Designing a minibinder against a DNA methylase

The starting design is a 63-residue helical minibinder that rests mainly its third helix against a DNA methylase, with support from its second. All structures and outcomes here are computed, and none has been measured.

Target sequence: MKRSPLFSEELGIALGRRNDREYFKWFLASLLFGARISATIAVHTYQAFARHHLLRPRRILDAGWDYLVNPIMREGGYVRYDGRKSTQVLRDCQFLLSEYRGSLSRLHERATDEEDLEAKLLAFYGVGPVTTNIFLRELRPCWAKADPEPLPMVLEAARAVGLDMDAFERKSVAFARIEAGLIRLHKEVR

Starting design: SEEEKKKLRKEAKEVYEEYKDRYPQVKIPYEKFEKFAKEFKSVRKVRAFLQFFIDFARALDDE

A model of the two together, with the target as the first chain:
């Protein structure tokens, strides 16, 4: 079984390009992964957005709520709470456009420190600590202020295999990849 | 199957032995790592363990 080391890479998102288009793709994916649904449904739903060329905030807003519910959410298999998720996606796209001119780089630049960066993300509609962690942990190497605390499940998995996460630089690509690997291991062995 | 699990554990050990000197910041005792892998009751879980080790090695090579 072959897997990309980063979850963003599994979706074809190239955060290393350090541009707003890739950041938005990952933000959209993070909204879907942050929901209490299976990872498979989140992946399929993201892929539906991609197939319909809805990977920019203005295009998503122009598509509208009805189109997001059907066909987008339906194609992804996101049948439970599809209306609520569609509302969240639209409101968050509007918020990003209104407050940051559609640029997550601008959001990052305006953050004063790591704590303020997390606070700015929490200001998005329906974005909580889980979604914030998902989004920021794969941006560790790209965004100077992206340094979220590893989830307890990551630390538990590290302890179980004998890894000292403090031996690795938190801002490095390696840390982000090891963190992703521990998440995958945790899910497969539980 | 037990035979399939045994093959995957052997492969994991071979990968570790190949890369142990290339990861100076990692001091994972292979005995602890191998013991953890032997606790798994399914091929799926043993395969996940091997994949983690491969991904771990890949992550260190990207530094």
């Amino acid at each position: 079984m072959k897997r990309s080391p980063l979850f963003s890479e599994e979706l074809g998102i190239a955060l290393g390009r350090r541009n707003d288009r890739e950041y938005f793709k990952w933000f959209l994916a993070s909204l879907l992964f942050g929901a209490r649904i299976s990872a498979t449904i989140a992946v399929h739903t993201y892929q539906a957005f991609a197939r319909h060329h809805l990977l920019r905030p203005r295009r998503i807003l122009d598509a509208g709520w009805d189109y997001l519910v059907n066909p987008i959410m339906r194609e992804g298999g996101y049948v439970r709470y599809d209306g609520r998720k569609s509302t969240q996606v639209l409101r968050d796209c509007q918020f990003l456009l209104s407050e940051y001119r559609g640029s997550l780089s601008r959001l990052h630049e305006r953050a004063t420190d790591e704590e303020d960066l997390e606070a700015k993300l929490l200001a998005f509609y329906g974005v909580g600590p889980v979604t914030t962690n998902i989004f920021l942990r794969e941006l560790r190497p790209c965004w100077a202020k992206a340094d979220p605390e590893p989830l307890p499940m990551v630390l538990e998995a590290a302890r179980a295999v004998g890894l000292d996460m403090d031996a690795f630089e938190r801002k490095s690509v390696a840390f982000a990849r090891i963190e992703a690997g521990l998440i995958r291991l945790h899910k497969e062995v539980r | 199957s037990e035979e399939e699990k045994k093959k995957l554990r052997k492969e994991a050990k071979e990968v570790y032995e190949e890369y142990k000197d290339r990861y100076p910041q990692v001091k994972i005792p292979y005995e602890k790592f191998e013991k953890f892998a032997k606790e798994f009751k399914s091929v799926r879980k043993v395969r996940a363990f091997l994949q983690f080790f491969i991904d771990f090695a890949r992550a260190l090579d990207d530094e």

The binder's Phe52 and Phe56 cover a hydrophobic patch that includes the target's Val161, Leu163, Phe168, Ile178 and Leu185. On either side, binder Arg44 and Asp62 form salt bridges with target Glu188 and Arg177. Each design below edits the baseline, meaning the best design so far, and is compared with it.

Q: After editing Lys45 to Arg and Leu60 to His, how well does this binder bind?

A: Probably less well. In helix 3, Lys45 touches the target's Val189 and Leu60 its Phe168, but the edited binder cannot be placed reliably. Polar histidine may suit Phe168 poorly, though either edit could be responsible.

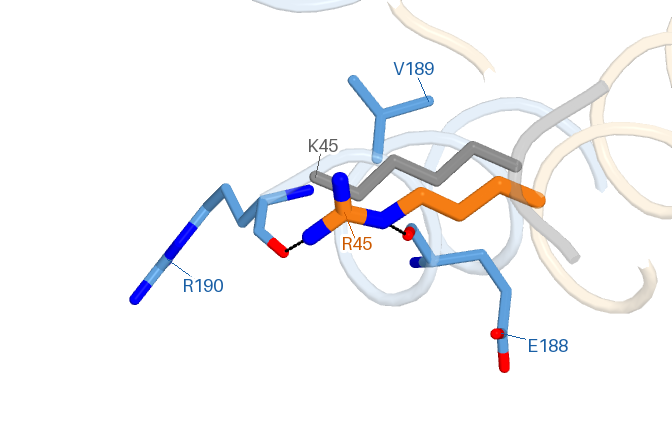
Lys45 to Arg near target Glu188, Val189 and Arg190, with the old side chain gray, the new one orange and target residues blue. Here and below, any dashes link polar atoms that lie close in one sampled model; the text follows the consensus of the predictions, so the two can differ.

Q: If we edit Phe40 to Ser, should we expect improvement?

A: Yes, a large improvement is expected. This loop position gives up its contact with the target's Val189, while binder Pro29 and Lys32 gain contacts with target Leu163 and Val161. Removing the bulky ring may let helix 2 settle closer. Ser40 joins the baseline.

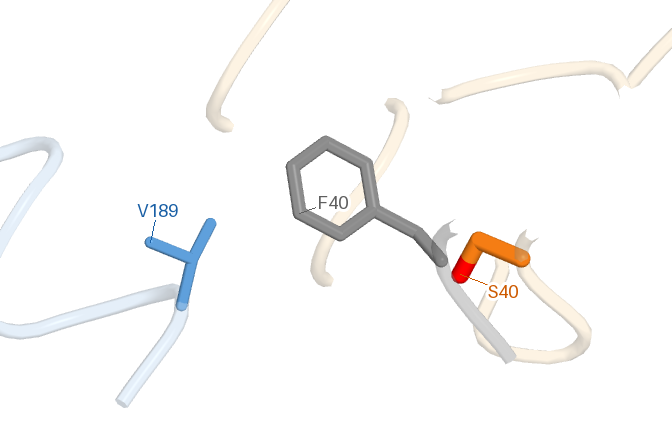
Phe40 to Ser near target Val189.

Q: Is editing Phe49 to Leu and Ala59 to Val predicted to strengthen or weaken binding?

A: To weaken it greatly. In helix 3, Leu49 keeps the target's Leu185 but loses Val161, while Val59 spreads from target Ala174 onto Arg177 and Ile178. Binder Phe52 loses Val161 and Leu163, suggesting that the pair unsettles the hydrophobic center.

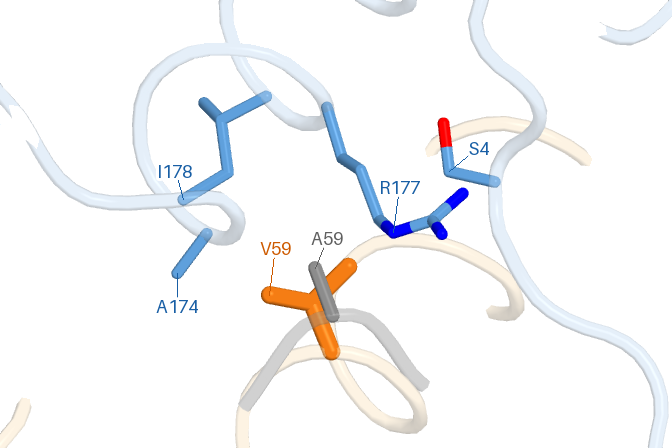
Ala59 to Val near target Ala174, Arg177 and Ile178.

Q: Is the design with Phe49 to Leu and Phe52 to Tyr expected to bind less well than the baseline?

A: Yes, it is predicted to bind far less well. Both original rings meet the target's Val161 and Leu185, and no dependable bound arrangement emerges without them. Burying tyrosine's hydroxyl in a nonpolar patch could be costly, but Leu49 may also contribute.

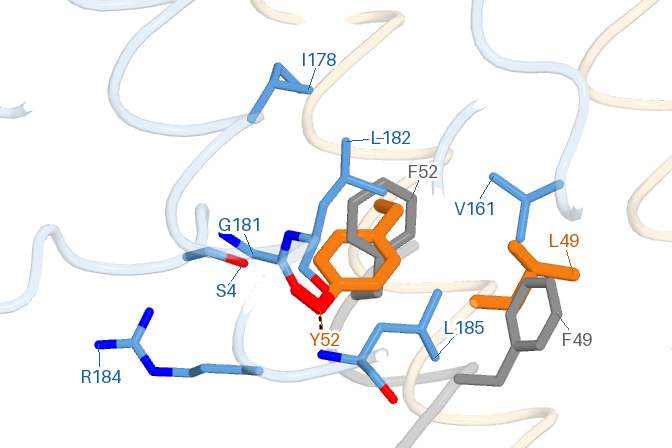
Phe52 to Tyr and Phe49 to Leu near target Val161, Leu182 and Leu185.

Q: Does Arg58 to Gln weaken or strengthen the association?

A: It is predicted to weaken it. This helix 3 position trades contact with the target's Lys2 for contact and a hydrogen bond with Arg3. Binder Ile28 and Pro29 lose target Gly162 and Leu163, so engaging the target's N-terminus may come at helix 2's expense.

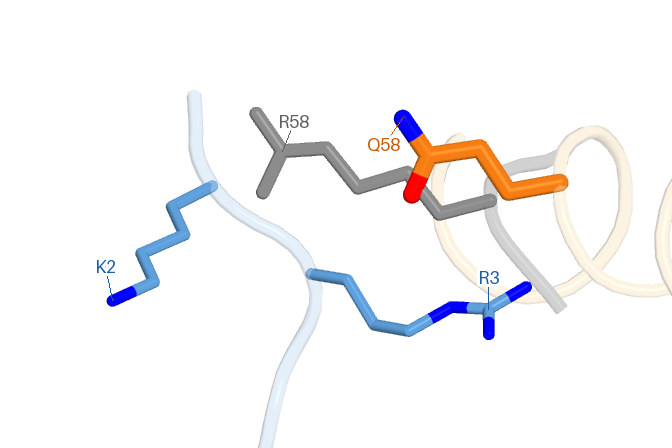
Arg58 to Gln near target Lys2 and Arg3.

Q: Would Ser40 to Thr with Asp62 to Tyr disrupt binding?

A: No, predicted binding is greatly enhanced. Neither serine nor threonine at 40 holds a lasting target contact. At the end of helix 3, Asp62's salt bridge with target Arg177 gives way to a ring lying against Val173, Ala174 and Arg177. That broader coverage is a plausible cause, though the edits are not separated. Both enter the baseline.

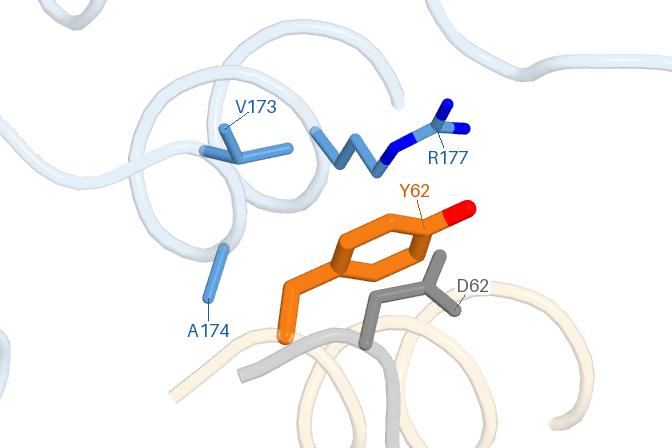
Asp62 to Tyr near target Val173, Ala174 and Arg177.

Q: After Phe52 to Leu and Arg58 to His, how well does the binder bind?

A: Probably far less well. Leu52 keeps most of the ring's partners but loses the target's Val161, and His58 gives up a faint contact with target Lys2. Leucine may underfill the central patch, although histidine's share is unknown.

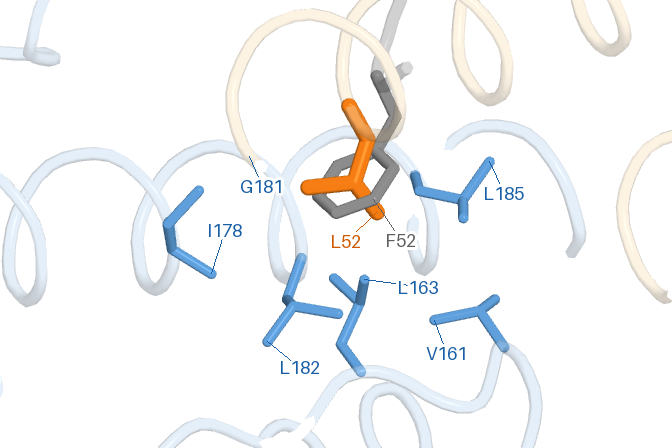
Phe52 to Leu near target Val161, Leu163 and Leu185.

Q: Should we expect improvement from Arg58 to Met with Tyr62 to Phe?

A: No, expect a steep decline. Met58 leans on the target's Lys2 and Arg3, where arginine only grazes Lys2. Phe62 keeps target Ala174 but loses Val173 and Arg177. The hydroxyl may help position the ring, or Met58 may shift the binder, since helix 2 also loses contacts.

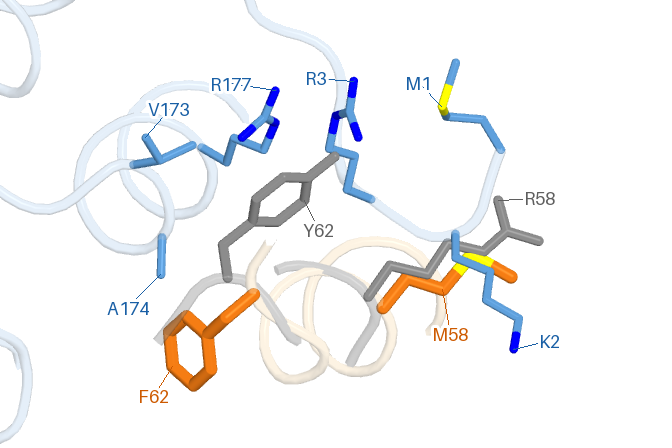
Tyr62 to Phe and Arg58 to Met near target Lys2, Arg3, Val173, Ala174 and Arg177.

Q: Is Ile54 to Val predicted to strengthen or weaken binding?

A: To weaken it. Neither side chain at this helix 3 position steadily touches the target, though binder Tyr62 loses target Ala174. The contacts offer little explanation.

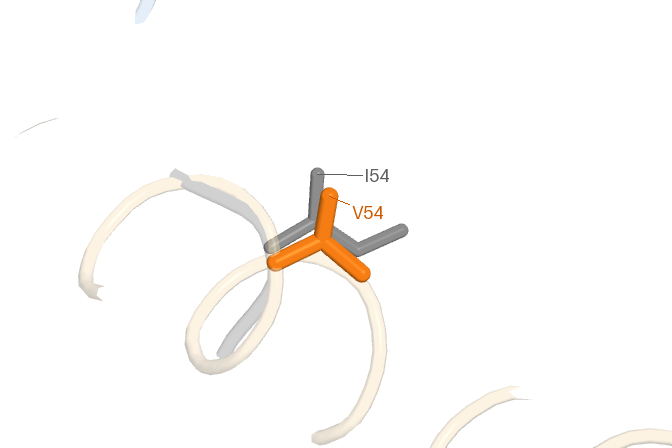
Ile54 to Val, with no target residue close enough to draw.

Q: Is the design with Pro29 to Val and Phe49 to Met expected to bind less well than the baseline?

A: No, it is predicted to bind better. Val29, in helix 2, keeps proline's contact with the target's Leu163, and Met49 still meets Val161 and Leu185. Replacing proline restores a backbone NH and might steady the helix, but the pair alone cannot establish that. Both edits carry forward.

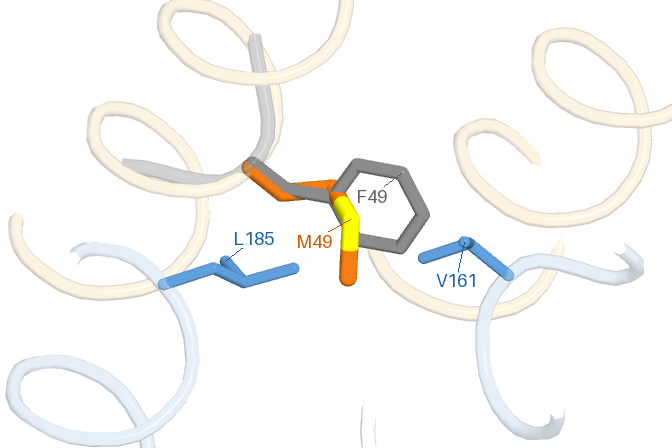
Phe49 to Met near target Val161 and Leu185.

Q: Does Lys45 to Glu with Arg58 to His weaken or strengthen the association?

A: In the prediction, it weakens it. Glu45 still touches the target's Val189 but brings negative charge near Glu188, which may repel it. His58 reaches target Arg3, which arginine here does not, while binder Asp55 loses target Pro5. Either edit could matter.

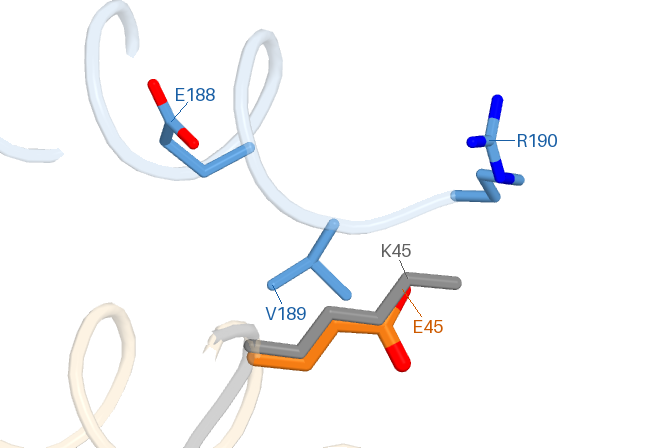
Lys45 to Glu near target Glu188, Val189 and Arg190.

Q: Would Ile28 to Leu with Phe56 to Met disrupt binding?

A: Yes, severe disruption is predicted. Leu28 preserves helix 2's contact with the target's Gly162. Met56 keeps target Leu163 and Ile178 but loses Phe168. The missing contact between aromatic rings is the likelier cause, though it is not isolated.

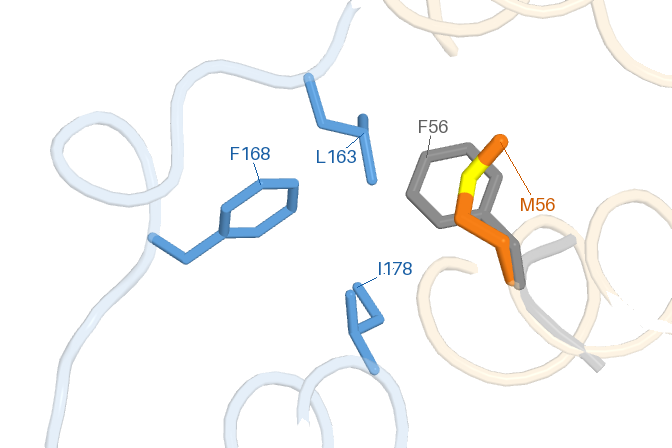
Phe56 to Met near target Leu163, Phe168 and Ile178.

Q: After Ala59 to Val alone, how well does the binder bind?

A: Probably less well. Alanine touches the target's Arg177, and valine adds Ala174 and Ile178. Yet binder Leu60 loses target Phe168, and Tyr62 loses Val173. The branched side chain seems to act as a wedge, displacing its neighbors.

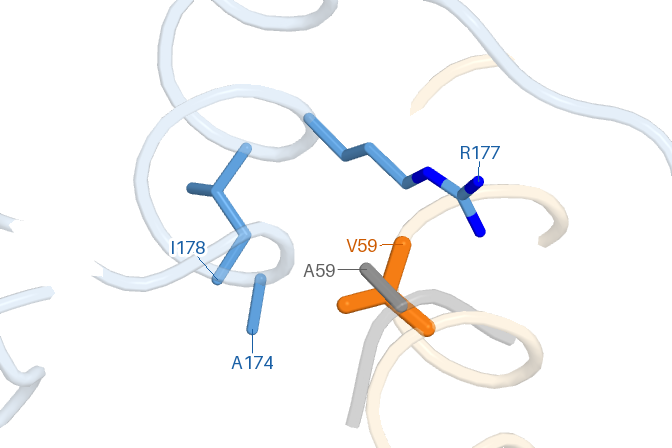
Ala59 to Val near target Ala174, Arg177 and Ile178.

Q: If we introduce Gln25 to Phe and Ala48 to Leu, should the binder improve?

A: No, expect a decline. In helix 2, Phe25 turns a glancing contact with the target's Phe168 into coverage of Leu163, Ala167 and Phe168. In helix 3, Leu48 extends from target Glu188 to Val189. However, binder Arg44 loses its salt bridge, Lys45 loses Val189 and Phe52 loses Leu163, suggesting crowding by one or both edits.

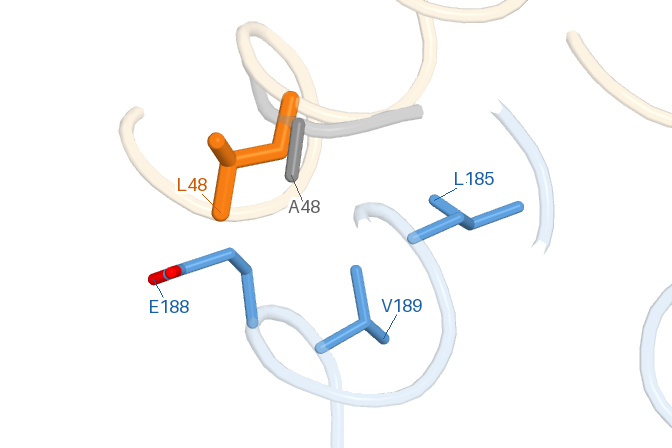
Ala48 to Leu near target Leu185, Glu188 and Val189.

Q: Is Arg58 to Lys predicted to strengthen or weaken binding?

A: Neither; predicted binding stays about the same. Both side chains are long and positive, and neither settles against the target. The baseline keeps arginine.

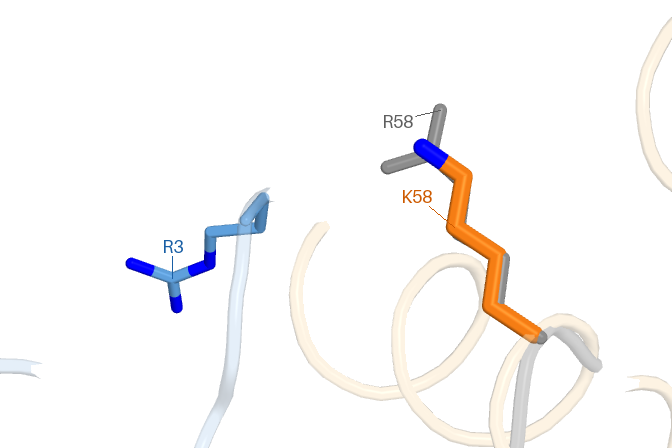
Arg58 to Lys near target Arg3.

Q: Is the design that returns Met49 to Phe expected to bind less well than the baseline?

A: No, comparable binding is predicted. Both residues meet the target's Val161 and Leu185. This suggests that the earlier paired gain owes more to Val29. Met49 stays.

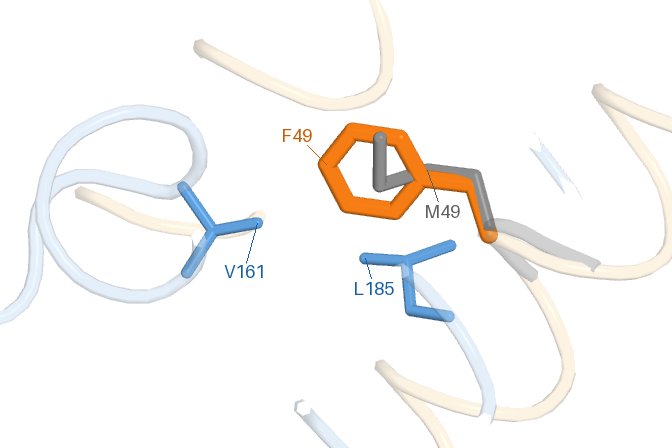
Met49 to Phe near target Val161 and Leu185.

Q: On the current baseline, does Arg58 to Gln weaken or strengthen the association?

A: It is again predicted to weaken it. Unlike arginine, glutamine touches the target's Arg3 and hydrogen bonds to the Lys2 backbone, while binder Asp55 moves from target Pro5 to Ser4. Added contact with this tail apparently does not repay the rearrangement.

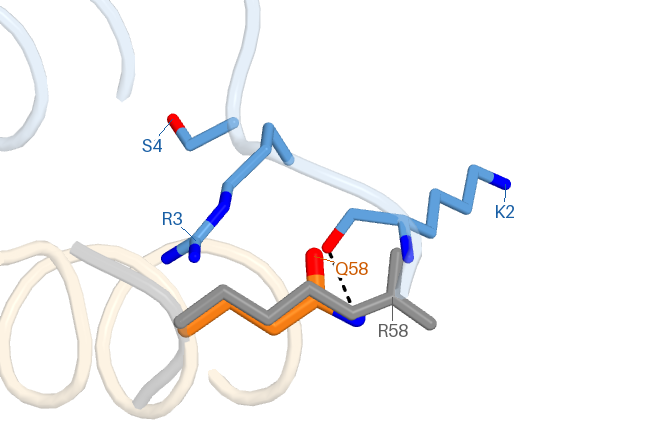
Arg58 to Gln near target Lys2, Arg3 and Ser4.

The best design carries Val29, Thr40, Met49 and Tyr62. It is predicted to bind far better than the start, with a confidently modelled interface.

Final design: SEEEKKKLRKEAKEVYEEYKDRYPQVKIVYEKFEKFAKETKSVRKVRAMLQFFIDFARALDYE

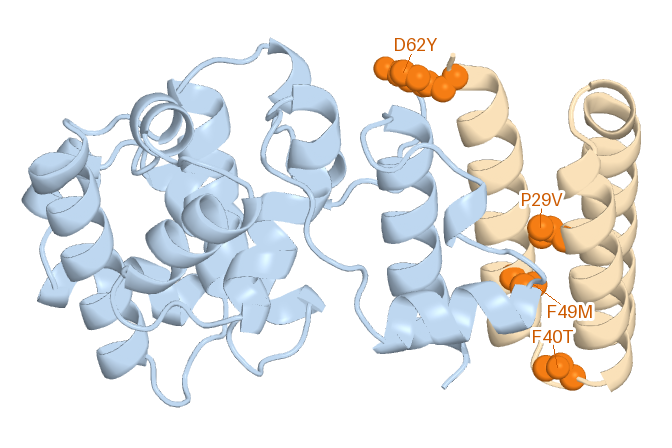
The final complex, with the target pale blue, the binder pale orange and side chains that differ from the start as orange spheres.

For this target, the predictions favor a hydrophobic center: binder Phe52 over the target's Val161, Leu163 and Leu185, Phe56 and Leu60 against Phe168, and methionine or phenylalanine at 49. At the edges, they favor binder Val29 against target Leu163, Tyr62 along Val173 and Arg177, and Arg44 paired with Glu188, with Lys45 beside it. Several of these preferences rest on paired edits or on contacts alone.

They also favor a small polar residue at binder position 40, alanine at 59 and probably 48, isoleucine at 54, and arginine or lysine at 58. They discourage shrinking the central rings, adding bulk where the helix already lies close, and chasing the target's N-terminus with position 58, since new contacts there tend to displace existing ones.